Q: What is the target, and where does the binder sit?

A: It is a RelE/StbE family mRNA interferase toxin from cyanobacteria. The site spans a helix, strands and loops, and is rich in arginine and lysine. All structures and binding effects here are computed, not measured.

Q: The target sequence is: MSYEIGFKPSALKEIRKLDEFTRQGIISEIELLADNPRPDGCKKLKGESNLYRIRVLGNYRVVYEIQDRKLIVTVVKVGHRRDVYR

The starting nanobody is: DVQLVESGGGLVQPGGSLRLSCAYSGSISSIDSVDWYRQAPGKERELVAGIGRSTTRKADSTNYADSVKGRFTISRDSAKNTVYLQMNSLKPEDTAVYYCNANVETPDGEYDYWGQGTQVTVSS

The two are predicted to dock like this:
Amino acid sequence: MSYEIGFKPSALKEIRKLDEFTRQGIISEIELLADNPRPDGCKKLKGESNLYRIRVLGNYRVVYEIQDRKLIVTVVKVGHRRDVYR
Amino acid sequence: DVQLVESGGGLVQPGGSLRLSCAYSGSISSIDSVDWYRQAPGKERELVAGIGRSTTRKADSTNYADSVKGRFTISRDSAKNTVYLQMNSLKPEDTAVYYCNANVETPDGEYDYWGQGTQVTVSS
Repeated sequence: MSYEIGFKPSALKEIRKLDEFTRQGIISEIELLADNPRPDGCKKLKGESNLYRIRVLGNYRVVYEIQDRKLIVTVVKVGHRRDVYR
Repeated sequence: DVQLVESGGGLVQPGGSLRLSCAYSGSISSIDSVDWYRQAPGKERELVAGIGRSTTRKADSTNYADSVKGRFTISRDSAKNTVYLQMNSLKPEDTAVYYCNANVETPDGEYDYWGQGTQVTVSS
């Protein structure tokens, strides 16, 4: 069973700021969420939303929402670990 | 507590090479990721290279600033608790204090640790 991957406009804007190699690497790791939206080592973020975080390229973070009934993963935020939680 | 110690800096001529080491020790025996940063006098600290594990992959991933791609190589020896930055084809603009920054993830959050830095000077 596979999830569809979507991006909020703000997440796309952050991805477009990255150099091509970094962007391609991050996108390839995000696409793996389609087959497993909760991989080992993902972290559910505290709060009222169904938000999760994974590590990509070691030092980058992707924050995403899971909608299990619709089989949709929506990427909300992408950035370097020092910047992404701001 | 986690302790980070940088070493391997020094004075080198343009075109030369240096290898920096970042050794870690303390209450945590492993580090999830390490970045190298550098700061030249009067300038902001900038990311140079990073190495770490990704959630969706089992092996380490690396990344580099555009200014150092092809010249610098980051690597990790987990058995020695050390991350290396091999710097080749050094240029005067690489002159800076180099810092390692380690990230440790715990159930309570992510924690960052900084070393005290090592000076690299590229001058004829």

How are residues numbered?

A: Sequentially along each chain, without an antibody scheme. Residues belong to the nanobody unless marked as the target's.

Q: What does alanine in place of Pro107, in CDR3, do?

A: Predicted stability stays about the same, so the starting design remains the incumbent, the best so far. Either residue only grazes target Lys43.

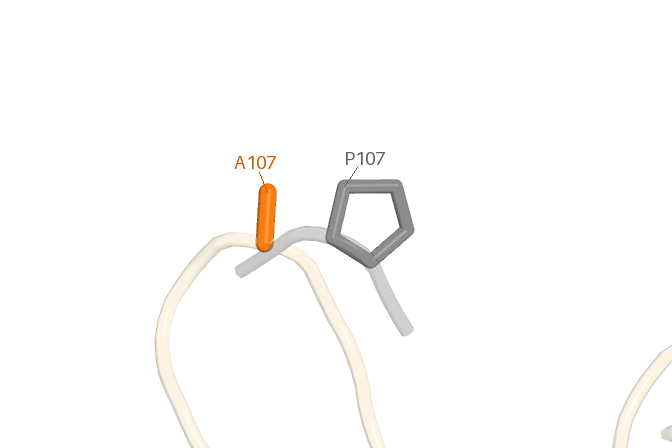
Alanine in place of Pro107, old side chain gray and new orange, with no target residue (otherwise blue) near enough to draw. Dashes in these pictures mark polar contacts in a single prediction; only those that persist from model to model count as bonds in the text.

Q: And asparagine in place of Asp108, next door?

A: The change is predicted to be neutral and is not kept. Aspartate merely brushes target Lys43, and asparagine finds no lasting partner.

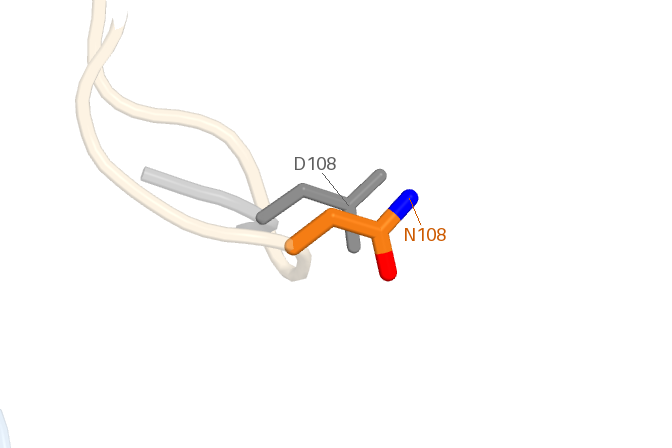
Asparagine in place of Asp108, with no target residue near enough to draw.

Q: What about leucine in place of Ser54 in CDR2, with serine for Thr106, leucine for Gly109 and threonine for Asp112 in CDR3?

A: This step is predicted to destabilize the complex and is dropped. No reliable pose emerges. In the incumbent, Ser54 hydrogen-bonds to target Glu29 and Asp112 pairs with target Arg81. Leucine cannot supply that bond, nor threonine that charge, but no single change can be blamed.

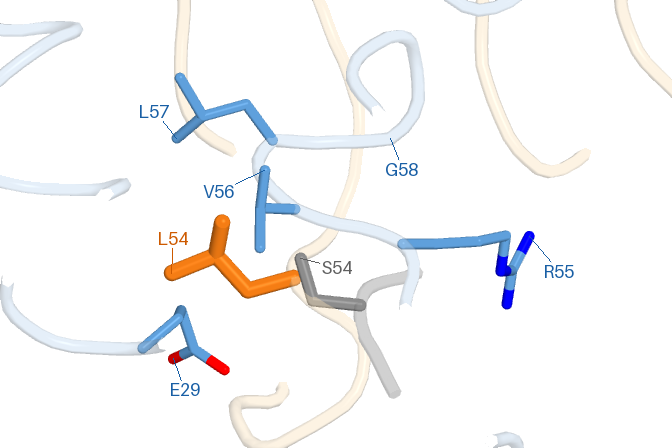
Leucine in place of Ser54, beside target Glu29, Leu57 and Gly58.

Q: Aspartate in place of Asn101, in CDR3?

A: It is predicted to stabilize the complex and becomes the incumbent. Asparagine hydrogen-bonds to target Arg81, whereas aspartate forms salt bridges with both target Arg81 and Arg82. A negative charge plausibly suits this positive patch. Lys58 also gains a salt bridge with target Asp40.

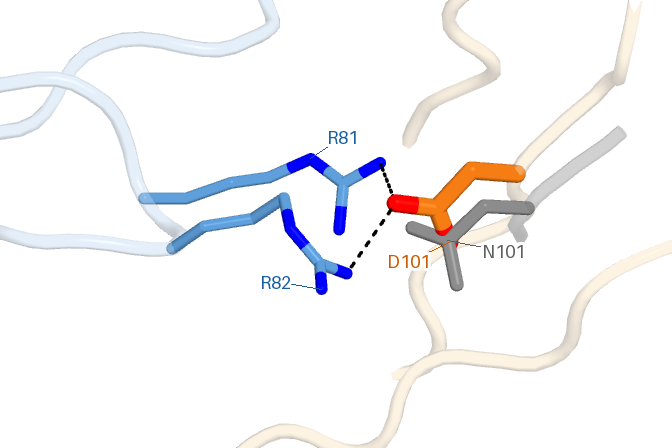
Aspartate in place of Asn101, with target Arg81 and Arg82.

Q: Next, glutamate in place of Asp35 in CDR1, leucine for Gly52 in CDR2, proline for Asp101 and glycine for Thr106?

A: Together they are predicted to destabilize the complex greatly, so the incumbent stays. The variant cannot be placed reliably. Proline removes the charge facing target Arg81 and Arg82, while the longer side chains at 35 and 52 may crowd the interface.

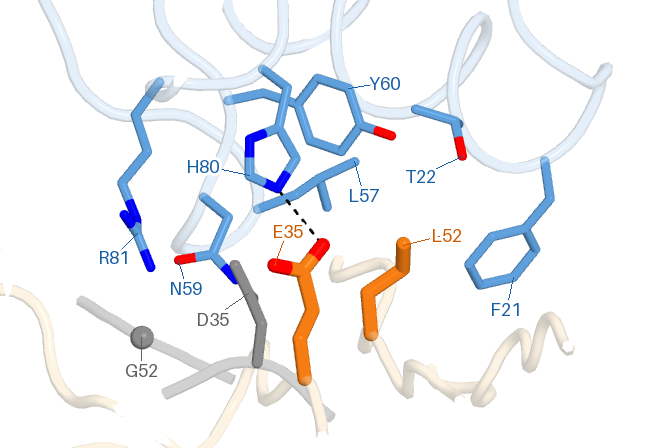
Glutamate in place of Asp35 and leucine in place of Gly52, near target Asn59, His80 and Arg81.

Q: How does arginine in place of Thr55, in CDR2, fare?

A: It is predicted to destabilize the complex and is discarded. Threonine nestles against target Pro39, Gly41, Cys42 and Ile54 and hydrogen-bonds to the backbone of target Arg55. Arginine only skims target Asp40 and Gly41, and neighboring Ser54 loses its bonds to the target backbone. The niche seems too small for it.

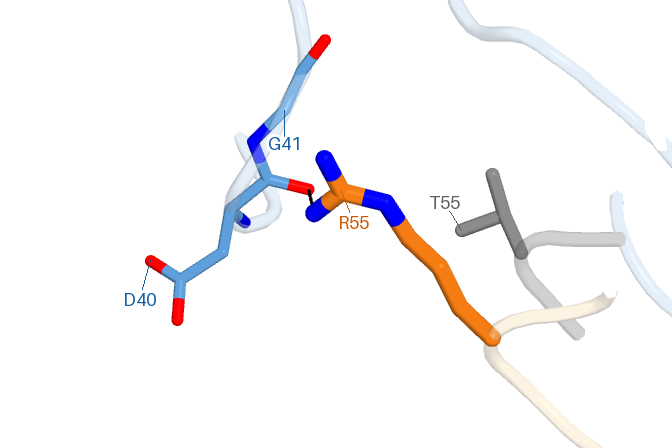
Arginine in place of Thr55, near target Asp40 and Gly41, with the old binder laid onto the new pose.

Q: Tyrosine in place of Asp35?

A: This alone is predicted to destabilize the complex severely, and it is rejected. Aspartate hydrogen-bonds to target Asn59 and His80 and pairs with target Arg81. Tyrosine yields no dependable pose, perhaps because a bulky neutral ring cannot fill that compact, charged role.

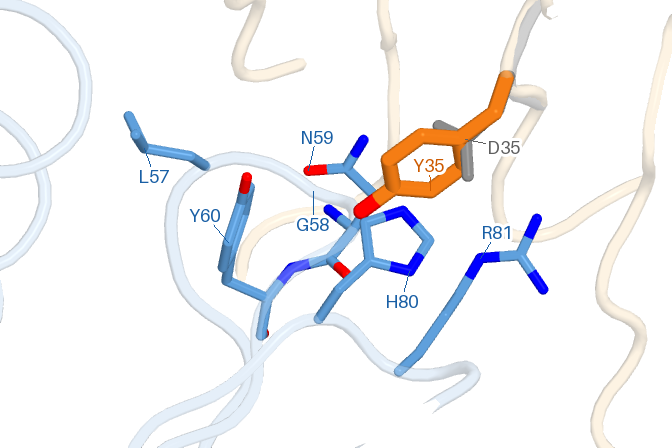
Tyrosine in place of Asp35, overlaid on the earlier pose near target Asn59, His80 and Arg81.

Q: What of tyrosines in place of Ser54 and Thr56, plus aspartate for Glu105 in CDR3?

A: The combination is predicted to destabilize the complex and is set aside. The rings rest against target residues including Leu57, Leu32 and Leu33, but both positions lose their hydrogen bonds to target Glu29. Asp105 keeps the glutamate's salt bridges, so the tyrosines are likelier culprits, though neither is tested alone.

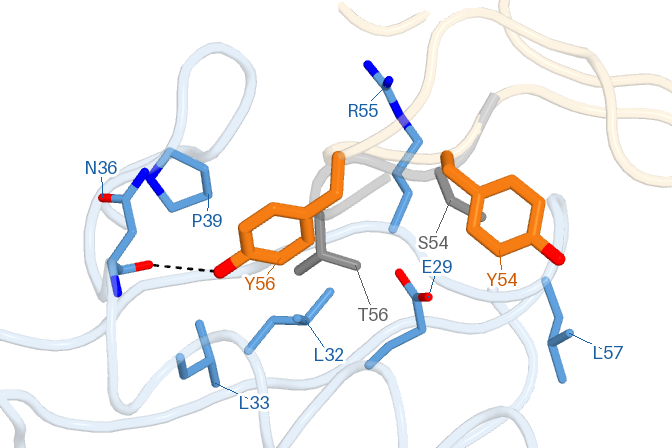
Tyrosines in place of Ser54 and Thr56, among target Glu29, Leu32, Leu33 and Leu57.

Q: Now arginine in place of Asp32 and asparagine for Ser33 in CDR1, threonine for Arg57 in CDR2, and aspartate for Glu105?

A: These are predicted to stabilize the complex greatly, and all four enter the incumbent. Asn33 trades serine's hydrogen bond with target Arg81 for bonds to target Arg55 and the target Gly58 backbone. Asp105 still pairs with target Arg53 and Arg55, and Asp108 now reaches target Lys46.

There are apparent costs. Arg32 puts like charge beside target Arg55 where a salt bridge was, Thr57 stays against target Glu29 but loses the bond to target Ser28, and Asp35 releases target Asn59 and His80. The contacts do not readily explain so large a gain.

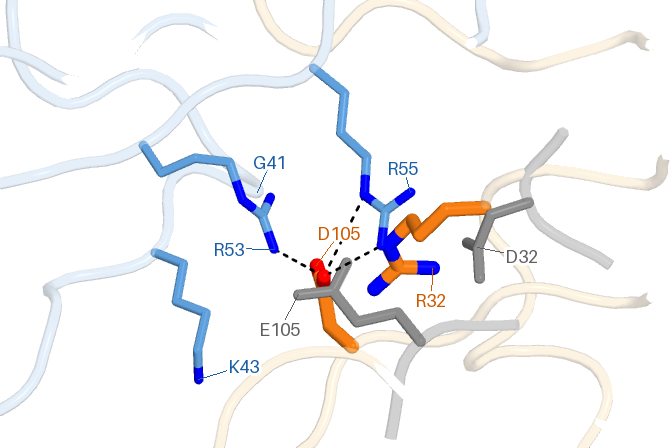
Aspartate in place of Glu105 and arginine in place of Asp32, with target Lys43, Arg53 and Arg55.

Q: What does asparagine in place of Asp108 do in this setting?

A: Predicted stability is essentially unchanged, and aspartate stays. The salt bridge to target Lys46 becomes a hydrogen bond, suggesting the charge is dispensable.

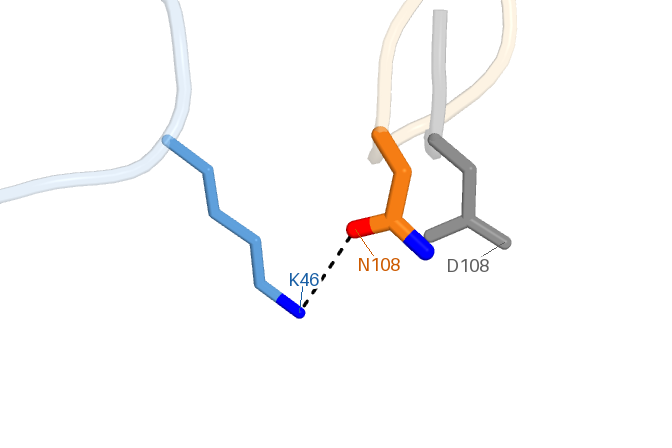
Asparagine in place of Asp108, with target Lys46.

Q: Methionine in place of Val34 in CDR1, asparagine for Asp101 and alanine for Pro107?

A: The trio is predicted to stabilize the complex substantially and is carried forward. Position 34 has no stable target contact either way, Asn101 gives up the salt bridge to target Arg81, and Ala107 loses a backbone bond to target Lys43. Elsewhere, Arg32's close like-charge encounter disappears, and Asp105 and Asp108 settle against target Lys43 and Lys46. The loops may sit better, but no one change earns the credit. Aspartate's earlier benefit at 101 may depend on its surroundings.

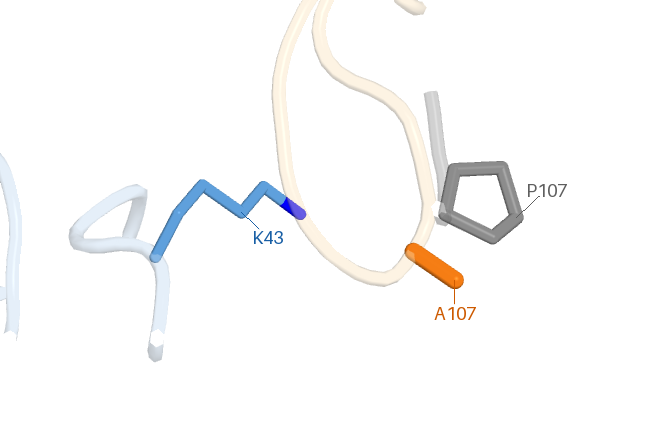
Alanine in place of Pro107, with target Lys43.

Q: Within CDR3, what about serine in place of Asn103, tyrosine for Thr106, glutamate for Asp108 and asparagine for Glu110?

A: They are predicted to destabilize the complex sharply and are not adopted. The binding position becomes uncertain. In the incumbent, Asn103 hydrogen-bonds to target Arg55 and Arg61, while Glu110 pairs with target Arg53 and Arg61 and bonds to target Tyr85. Shortening both and removing that charge may undo the network.

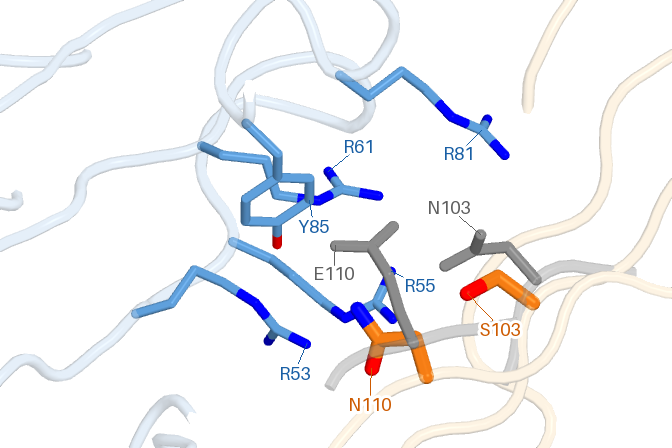
Asparagine in place of Glu110 and serine in place of Asn103, overlaid on the earlier pose near target Arg53, Arg55 and Arg61.

Q: Serine in place of Thr55?

A: It is predicted to destabilize the complex greatly, so threonine stays. Serine keeps the bonds to the target Arg55 backbone and adds one to target Gly41, but no longer touches target Pro39 or Cys42. Threonine's extra methyl group probably fills the niche.

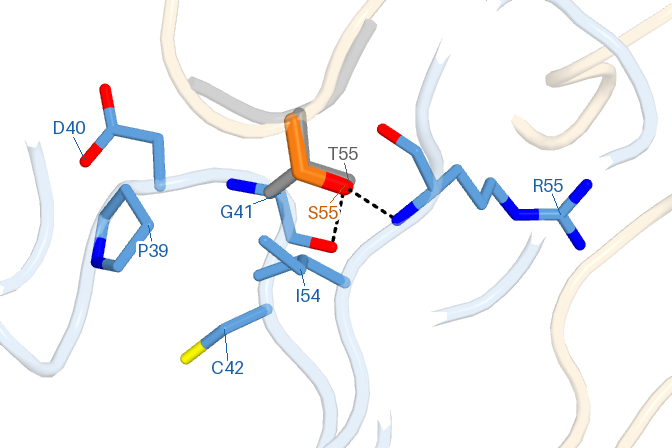
Serine in place of Thr55, with target Pro39, Gly41, Cys42 and Ile54.

Q: Isoleucine in place of Arg53 in CDR2, tyrosine for Ser54 and asparagine for Asp105?

A: This step is predicted to destabilize the complex severely and is dropped. No trustworthy pose results. The nanobody's Arg53 has little contact to lose, so neutralizing Asp105, which pairs with target Arg53 and Arg55, or replacing Ser54, which bonds to target Glu29, seems more likely responsible.

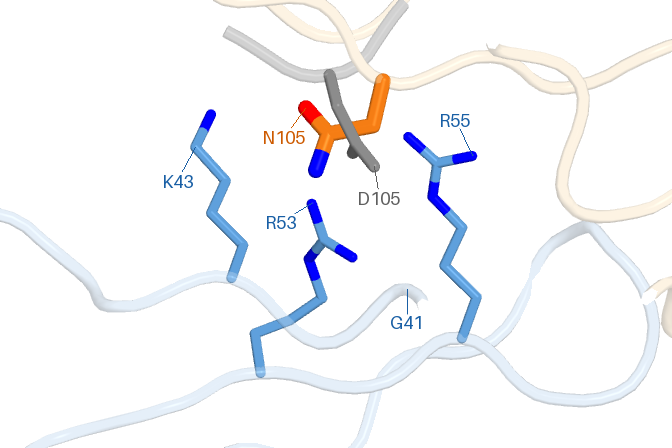
Asparagine in place of Asp105, near target Lys43, Arg53 and Arg55.

Q: Tyrosine in place of Asp35, aspartate for Asn101, proline for Gly109 and aspartate for Glu110?

A: The set is predicted to destabilize the complex heavily, leaving the incumbent standing. Placement is unreliable. Tyr35, unfavorable alone earlier, removes the charge facing target Arg81. Proline might disrupt Gly109's backbone bond to target Arg53, and Asp110 may fall short of the glutamate's partners.

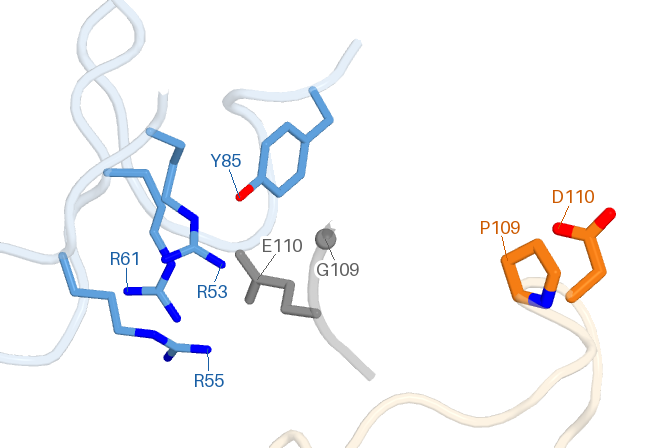
Aspartate in place of Glu110 and proline in place of Gly109, overlaid on the earlier pose near target Arg53, Arg61 and Tyr85.

Q: Isoleucine in place of Thr55, glutamate for Asp108 and serine for Asp112?

A: These are predicted to destabilize the complex greatly and are rejected, with no credible pose to inspect. Isoleucine is bulkier than threonine and lacks its hydroxyl, while serine cannot keep Asp112's salt bridge to target Arg81. Either could contribute.

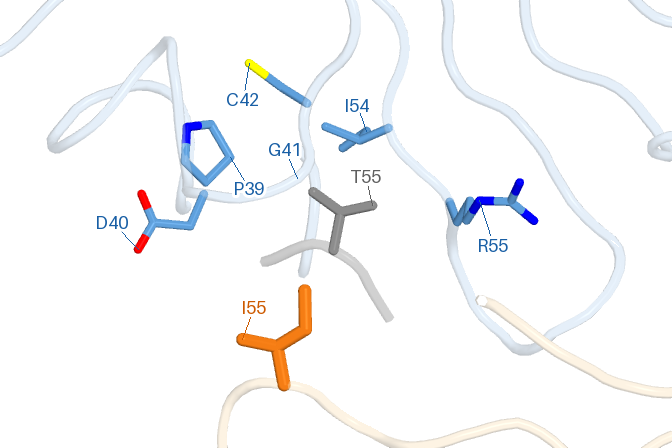
Isoleucine in place of Thr55, overlaid on the earlier pose near target Pro39, Cys42 and Ile54.

Q: Which design is best overall?

A: The incumbent, which differs from the start by Arg32, Asn33, Met34, Thr57, Asp105 and Ala107. Its complex is predicted to be far more stable, with a confidently modelled interface.

Its sequence is: DVQLVESGGGLVQPGGSLRLSCAYSGSISSIRNMDWYRQAPGKERELVAGIGRSTTTKADSTNYADSVKGRFTISRDSAKNTVYLQMNSLKPEDTAVYYCNANVDTADGEYDYWGQGTQVTVSS

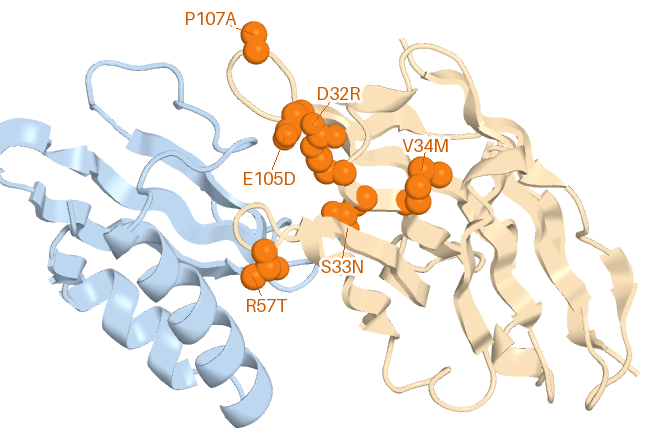
The final complex, target pale blue and nanobody pale orange, with changed side chains as orange spheres.

Q: What does this target want from a binder?

A: The predictions favor acidic side chains facing its arginines: Asp35 and Asp112 at target Arg81, Asp105 at target Arg53 and Arg55, and Glu110 at target Arg53 and Arg61, with polar Asn103 alongside. In CDR2 they favor threonine at 55, filling the niche by target Pro39 and Cys42, and small hydroxyl side chains at 54 and 56 for target Glu29.

Charge seems optional at 101 and 108. The predictions argue against tyrosine at 35 and against either arginine or serine at 55. From combined changes only, they also discourage bulk at 54 and 56 and removing the acids at 105, 110 and 112.